Designing a minibinder for a Paenibacillus tail assembly chaperone

The target is a tail assembly chaperone from Paenibacillus.

Target sequence: MAKSNKLTMAKLNAVDSKNNQRKTIYVTSENYEVNVHTYFRESLMEDAVTEYIALVEELRTQTELDDVLIRGTLSLFNVLVMKKFTDLPFPKQMDLGSLISISRKFMDNGITNEVINSFPKEELDKLEQRFKAAQQQAAKVIAEMAVASVAQAQEISDAG

Starting binder: MSKKEKKKRKIIRLLRAAIRFGEKRNLLSRELLEALKEMLENFASSDSDDQSEVRYVILLLANYLFFNSSSEHPFDSDGKEEFADDIFEQ

The predicted pose of the binder on its target:
């Protein structure tokens, strides 16, 4: 008299709905409500890494390099986590400049620290592992660009 | 000193600082370290005004070093400021 335990669409939806784990936090002295995820879905973590890669690629178009830009790019991880795992306000157009600008606003008003500290450490650890894996690929890109730059310099020297 | 020469010296300083940071912290493989040092030497001795690849490498390298540089979470805001100060105020 064993019952079938076949995965149906209804059972899949029920299982999936258990991943919608949220909590409310309050930020700034005004106690504004922010809803934050307490479980990070794999697909959202993949999306965050993909968006990070796209933003780093946008950096290739920068004509000036300064401390503000470099420091701003270090904040990209935090702001993408906040974008994916909270209901914080973000502009509809998310170019690199807009993202750095809103990241500064969140940081200067203590919102970033309050939000990041509100996430379960286990979930942040999972996301950190995914970003570290992406950084392994970035190391390969850096190596390839450095090698190509050296090879190009040798060609110019041989031609001259 | 011309504006172009000042920009080049800044890029050289930034790349050298990032390489030094990575080397001191053992964050760069031997292969990558050698390639970066050669890139720096060739850029510094070149009369070419093509800086775009070196600028991009500096940005990628700074982010790579940040993620791999410490026991602190990459999401810690205080850690970001400490890292940026360590690498750029030498």
């Amino acid at each position: 008299m064993a019952k079938s335990n076949k995965l149906t669409m209804a059972k899949l939806n029920a299982v999936d709905s258990k991943n919608n784990q949220r909590k409310t936090i309050y930020v700034t002295s005004e106690n504004y409500e922010v809803n934050v995820h307490t479980y990070f879905r794999e697909s959202l973590m993949e999306d965050a890494v993909t968006e990070y890669i796209a933003l780093v690629e946008e950096l290739r178009t920068q004509t000036e390099l300064d401390d503000v830009l470099i420091r701003g790019t270090l904040s990209l991880f935090n702001v993408l986590v906040m974008k994916k795992f909270t209901d914080l306000p973000f502009p509809k157009q998310m170019d690199l400049g807009s993202l750095i600008s809103i990241s500064r606003k969140f940081m200067d008003n203590g919102i970033t620290n309050e939000v990041i500290n509100s996430f379960p450490k286990e979930e942040l650890d999972k996301l950190e592992q995914r970003f570290k894996a992406a950084q392994q690929q970035a190391a390969k890109v850096i190596a390839e660009m450095a090698v190509a730059s050296v090879a190009q310099a040798q060609e110019i020297s041989d031609a001259g | 000193m011309s504006k172009k020469e000042k920009k080049k010296r800044k890029i050289i300083r930034l790349l050298r600082a990032a390489i030094r940071f990575g080397e001191k912290r053992n964050l760069l493989s031997r292969e990558l370290l050698e390639a970066l040092k050669e890139m720096l030497e060739n850029f510094a001795s070149s009369d070419s005004d093509d800086q775009s690849e070196v600028r991009y490498v500096i940005l990628l390298l700074a982010n790579y070093l940040f993620f791999n540089s410490s026991s602190e979470h990459p999401f810690d805001s205080d850690g970001k400021e400490e890292f940026a100060d360590d690498i750029f105020e030498q």

All structures and outcomes here are computed predictions, and none has been checked in the laboratory.

1. Q: In the starting binder, our first template, Phe66 rests on target Leu74 and His73 hydrogen-bonds to target Glu128. What does Phe66→Trp/His73→Asp do?
A: The mutant is predicted to bind worse. Trp66 still meets Leu74, while Asp73 forms a salt bridge with target Arg71 instead. Losing the Glu128 bond may loosen the binder's loop, but either swap could be responsible.

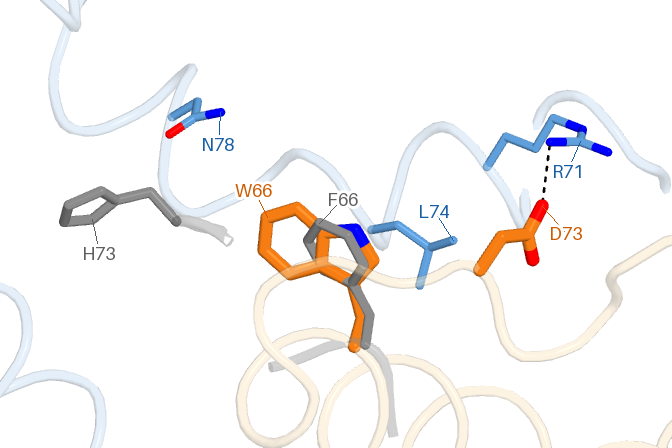
Phe66→Trp/His73→Asp near target Arg71, Leu74 and Asn78, with the old binder overlaid on the new pose (old side chains gray, new orange, target blue). These views use one predicted model apiece and draw its polar contacts as dashes; the description keeps to bonds found in a majority of the models.

2. Q: Binder Lys10 only grazes target Leu65 and Asp66, and binder Ser77 hydrogen-bonds to target Asn113. How does Lys10→Val/Ser77→Gln fare?
A: It brings a predicted gain and becomes the template. Val10 makes no lasting contact. Gln77 hydrogen-bonds to target Ser75 and Asn78 and lies against Met107 and Thr112. Its longer reach is a plausible reason, although neither swap is tested alone.

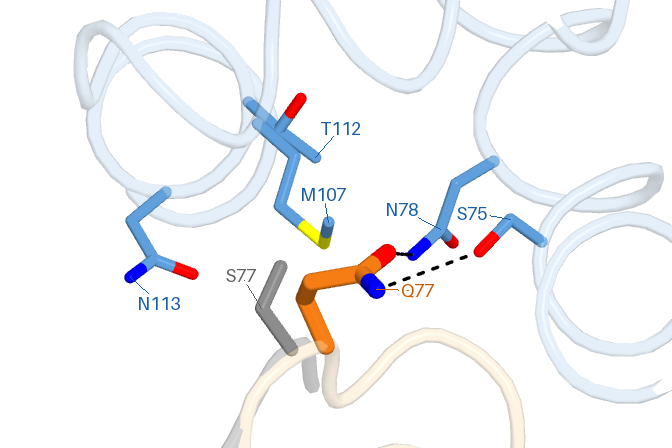
Ser77→Gln among target Ser75, Asn78, Met107, Thr112 and Asn113.

3. Q: Binder Arg55 bonds to the target's Gln62 backbone and touches its Thr63 and Leu65, while binder Asn63 hydrogen-bonds to target Thr73. What about Arg55→Gln/Asn63→Arg?
A: The predicted loss is large. The binder can no longer be placed reliably, so its contacts are unknown. A long, charged arginine may not fit where asparagine sits.

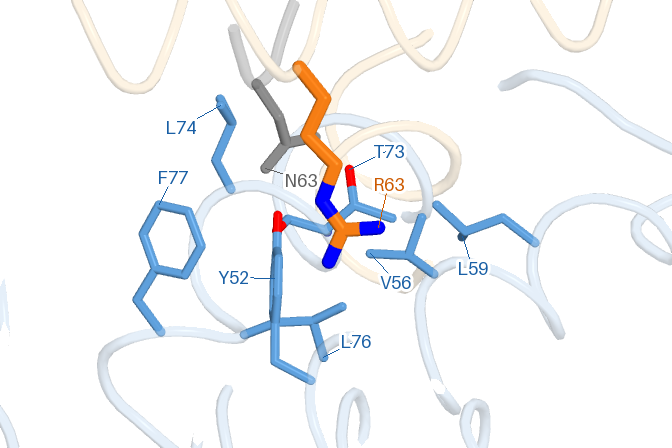
Asn63→Arg overlaid on the earlier pose, near target Tyr52, Thr73 and Phe77.

4. Q: Asn42, in the binder's second helix, touches target Ala153. What follows from Asn42→Gly?
A: This mutant is predicted to bind worse. Glycine has no side chain to keep that contact, and its flexibility may also weaken the helix.

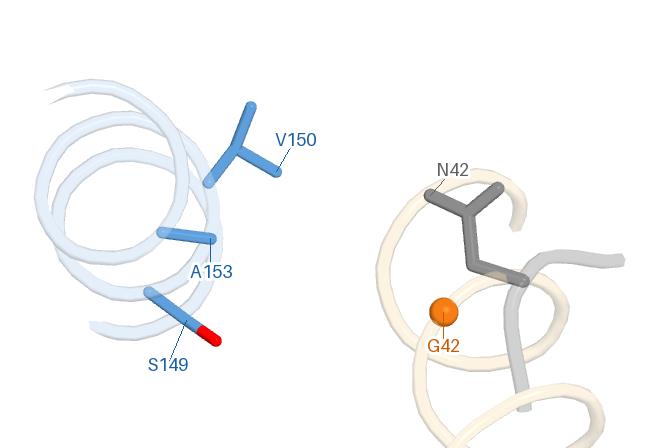
Asn42→Gly beside target Ser149, Val150 and Ala153.

5. Q: What does Arg55→Ile do in the binder's third helix, where arginine meets the target loop at Gln62, Thr63 and Leu65?
A: It is predicted to bind better and is carried forward. Ile55 gives up the backbone hydrogen bond but nestles against target Thr63, Glu64 and Leu65. A compact, nonpolar side chain seems to suit this loop.

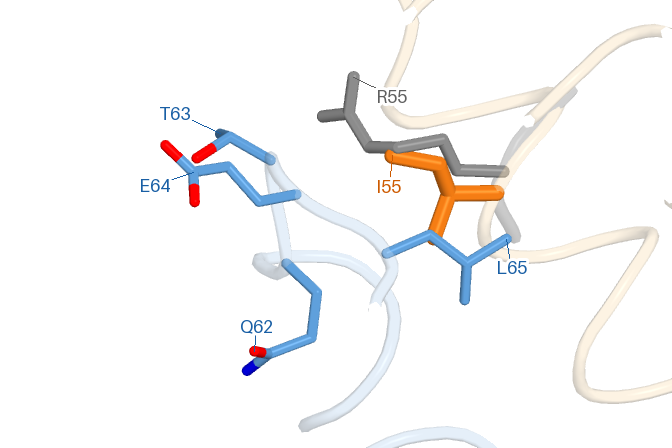
Arg55→Ile against target Gln62, Thr63, Glu64 and Leu65.

6. Q: Binder Lys3 has no regular target partner, while binder Glu89 pairs with target Arg71 but lies near the like-charged Asp67. What comes of Lys3→Glu/Glu89→Asp?
A: A predicted gain makes this the new template. Neither new residue holds a target contact, though binder Phe67 now reaches target Glu128. Relief of repulsion from Asp67 may outweigh the lost salt bridge, but the two swaps' effects cannot be separated.

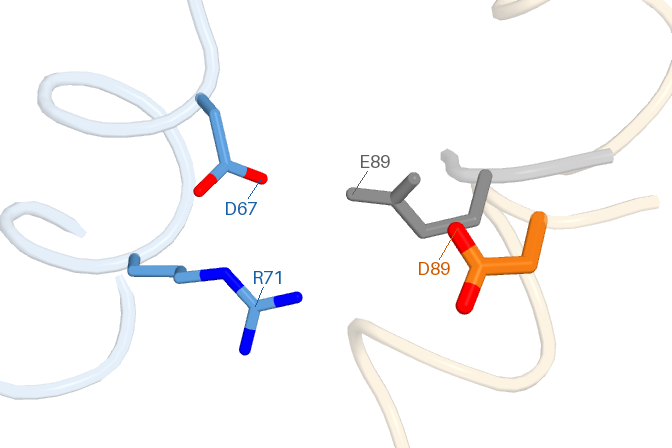
Glu89→Asp with target Asp67 and Arg71.

7. Q: Glu81, in the binder's fourth helix, forms a salt bridge with target Arg71 and touches Met107. Does Glu81→Asp matter?
A: Yes, the mutant is predicted to bind far worse. Asp81 keeps the bridge but loses Met107, and binder Gln77 leaves target Thr112. Length appears to count here as well as charge.

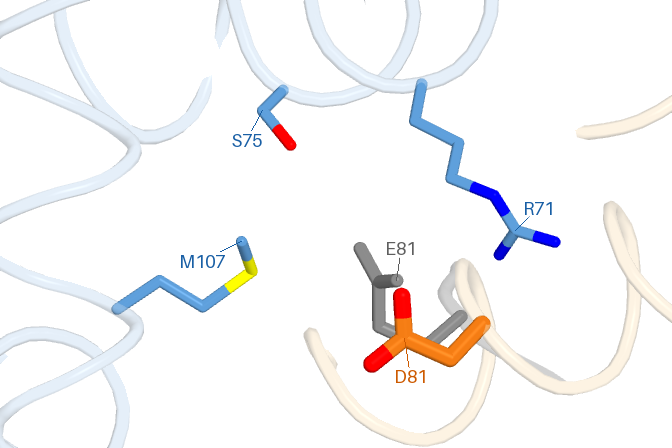
Glu81→Asp near target Arg71, Ser75 and Met107.

8. Q: Binder Ala62 just brushes target Leu74, and Asp76, in a binder loop, has no stable contact. How does Ala62→Val/Asp76→Glu compare?
A: It gives a large predicted loss. Val62 only skims target Ile70 and Leu74, and Glu76 finds no partner. Elsewhere, binder Gln77 loses its bond to target Ser75, but the contacts do not clearly explain so large a drop.

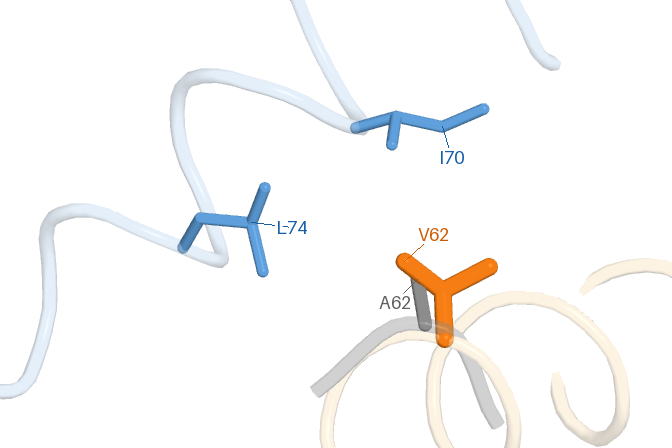
Ala62→Val beside target Ile70 and Leu74.

9. Q: Binder Leu14 sits on target Leu65, and binder Met39 on target Ala146 and Ser149. What is the effect of Leu14→Tyr/Met39→Arg?
A: The mutant is predicted to bind far worse. No dependable model of the complex emerges, so this pair alone cannot show which swap is responsible.

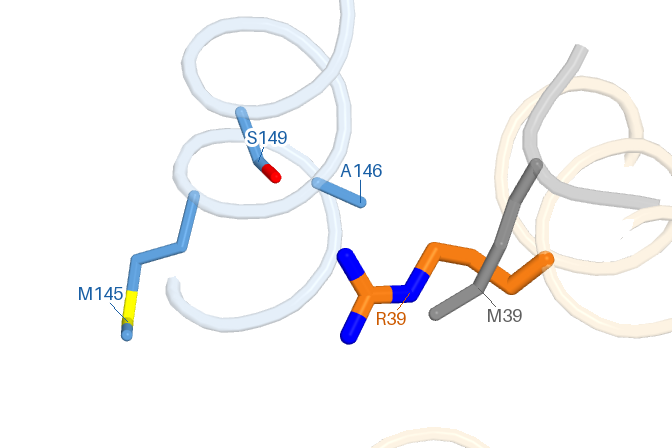
Met39→Arg with target Met145, Ala146 and Ser149.

10. Q: What about Met39→Arg alone, replacing the binder's contact with target Ala146 and Ser149?
A: Again there is a large predicted loss, and the binder's placement is uncertain. This swap is sufficient to do the damage, probably by forcing a charge against a mostly nonpolar stretch of target helix.

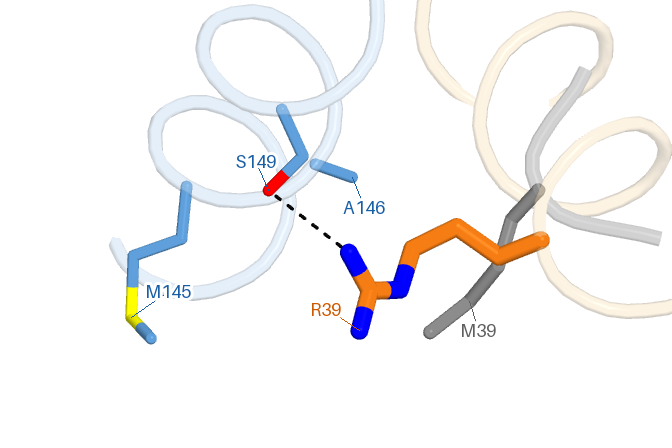
The single swap Met39→Arg near target Met145, Ala146 and Ser149.

11. Q: Binder Leu14 and Phe88 touch target Leu65 and Ile70, respectively. What happens with Leu14→Tyr/Phe88→Leu?
A: Predicted binding is essentially unchanged, and the template stays. Tyr14 covers target Leu65, Asp66 and Ile70 and hydrogen-bonds to Asp67, while Leu88 also meets Asp67. Both swaps may be neutral, or their effects may cancel.

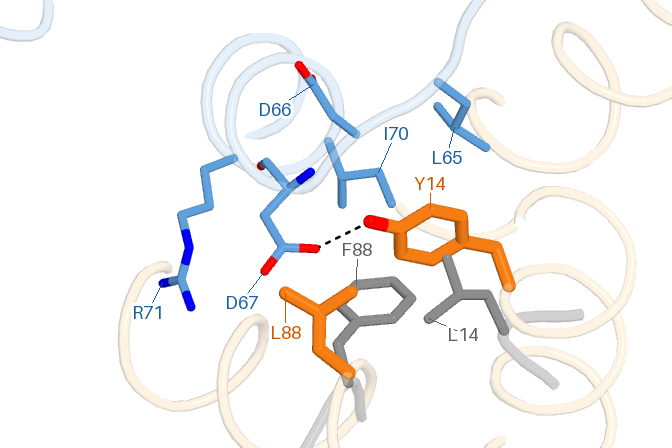
Leu14→Tyr/Phe88→Leu around target Leu65, Asp66, Asp67 and Ile70.

12. Q: Binder Leu14 touches target Leu65, and binder Leu59 sits among the target's Leu59, Leu65, Leu69, Ile70 and Thr73. How does Leu14→Tyr/Leu59→Val do?
A: It is predicted to bind far worse. The binder shifts, and Val59 retains only target Leu59 and Thr73. Tyr14 makes much the same contacts as in the previous mutant, so suspicion falls on valine underfilling this hydrophobic pocket.

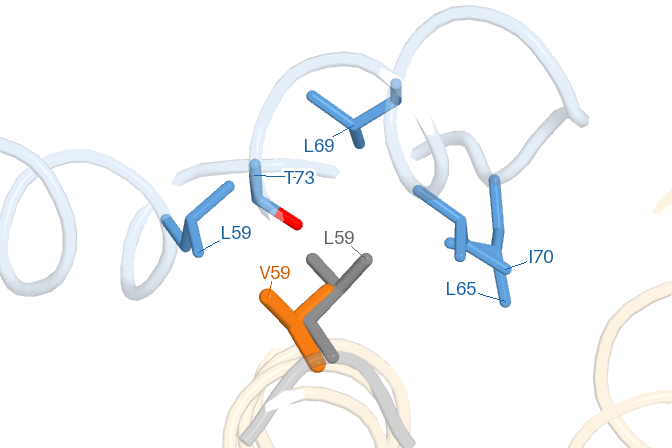
Leu59→Val among target Leu59, Leu65, Leu69, Ile70 and Thr73.

13. Q: Arg20, in the binder's first helix, has no sustained contact with the target. Does Arg20→Asn change anything?
A: It brings a predicted loss. Asn20 has no partner either, so contacts offer no explanation. Asparagine's weaker tendency to form helices is one possibility.

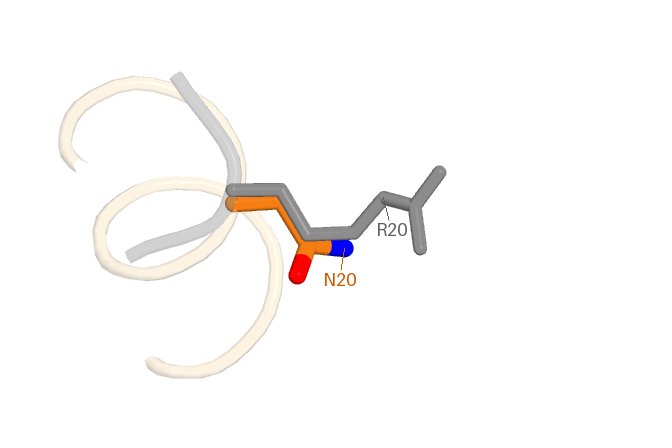
Arg20→Asn, with no target residue near enough to draw.

14. Q: Binder Lys7 forms a salt bridge with target Glu64, and binder Leu36 leans on target Ile142. What results from Lys7→Phe/Leu36→Val?
A: A large predicted loss follows. Phe7 lies against target Glu64 and Leu65 without pairing charges, and Val36 hardly reaches target Ile142 and Ala146. The missing bridge and the looser packing could both contribute.

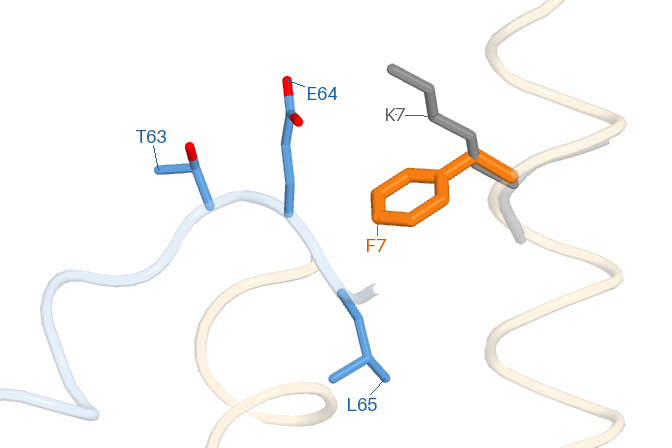
Lys7→Phe beside target Thr63, Glu64 and Leu65.

15. Q: Binder Ile55 touches target Thr63, Glu64 and Leu65, and in this template binder Asn63 hydrogen-bonds to target Tyr52 and Gln135. What does Ile55→Leu/Asn63→Trp do?
A: The mutant is predicted to bind far worse. Leu55 meets target Leu65 and Ile70, while Trp63 presses on target Tyr52, Ala134 and Ala138 without either hydrogen bond. Binder Lys7 also loses its salt bridge, suggesting that the new shapes disturb the hold on the target loop.

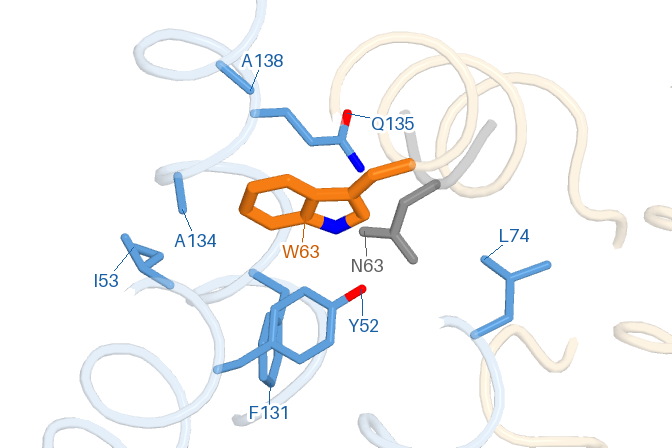
Asn63→Trp near target Tyr52, Ala134, Gln135 and Ala138.

16. Q: And Asn63→Phe alone, replacing the binder's partner for target Tyr52 and Gln135?
A: Here too the predicted loss is large. Phe63 touches target Tyr52, Phe131, Ala134, Gln135 and Ala138, but its ring cannot replace the hydrogen bonds. Together with the arginine and tryptophan mutants, this suggests that the site prefers a small polar side chain.

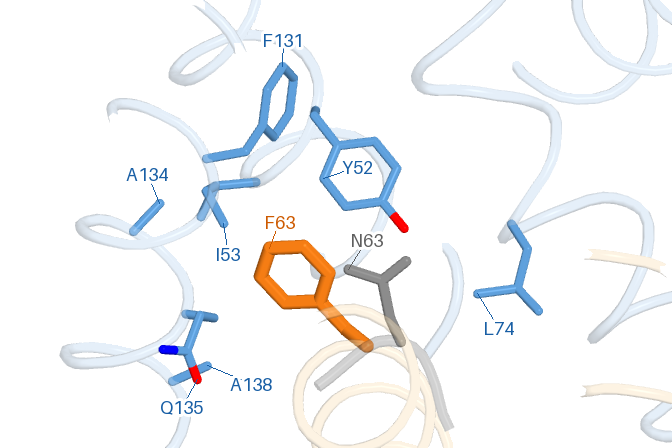
Asn63→Phe among target Tyr52, Phe131, Ala134, Gln135 and Ala138.

17. Q: Binder Ile55 lines target Thr63 to Leu65, and binder Phe67 spans target Glu128, Phe131, Lys132 and Gln135. How does Ile55→Val/Phe67→Val fare?
A: It is predicted to bind far worse. Val55 touches target Gln62 and Leu65, and Val67 keeps only Lys132 and Gln135. The smaller side chains probably leave gaps, though each swap's share is unknown.

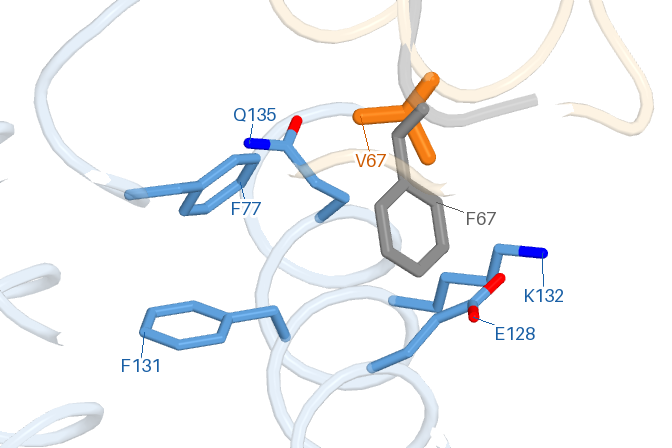
Phe67→Val near target Glu128, Phe131, Lys132 and Gln135.

The best design is mutant 6, which carries Lys3→Glu/Lys10→Val/Arg55→Ile/Ser77→Gln/Glu89→Asp and is predicted to bind far better than the start.

Final binder: MSEKEKKKRVIIRLLRAAIRFGEKRNLLSRELLEALKEMLENFASSDSDDQSEVIYVILLLANYLFFNSSSEHPFDQDGKEEFADDIFDQ

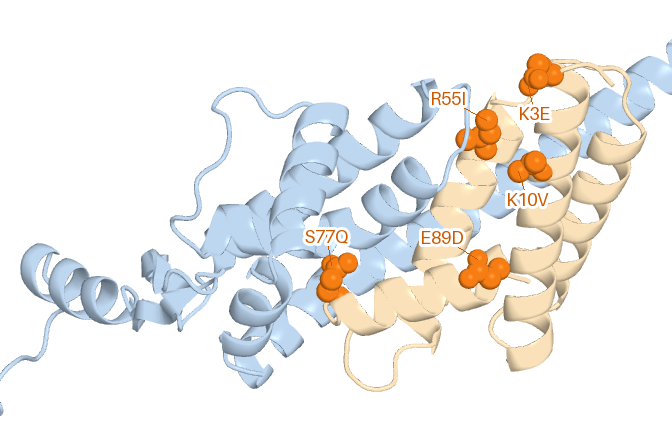
The final complex, with the target pale blue, the binder pale orange and the changed side chains as orange spheres.

The predictions favor a binder that meets this target's helices and its loop around Leu65 with well-fitted nonpolar side chains. These include Met39 against target Ala146, Ile55 on the loop and, judging from paired swaps, Leu59 in the hydrophobic pocket and Phe67 beside target Phe131. Binder Tyr56 and Phe75 also make broad contacts, although neither is varied.

Among the binder's polar positions, the predictions favor a small hydrogen-bonding Asn63, the full reach of Glu81 toward target Arg71 and Met107, and probably Gln77 at target Ser75 and Asn78 and Lys7 opposite target Glu64. They argue against arginine at binder position 39, bulky residues at 63, glycine at 42, asparagine at 20, and shrinking the nonpolar anchors to valine.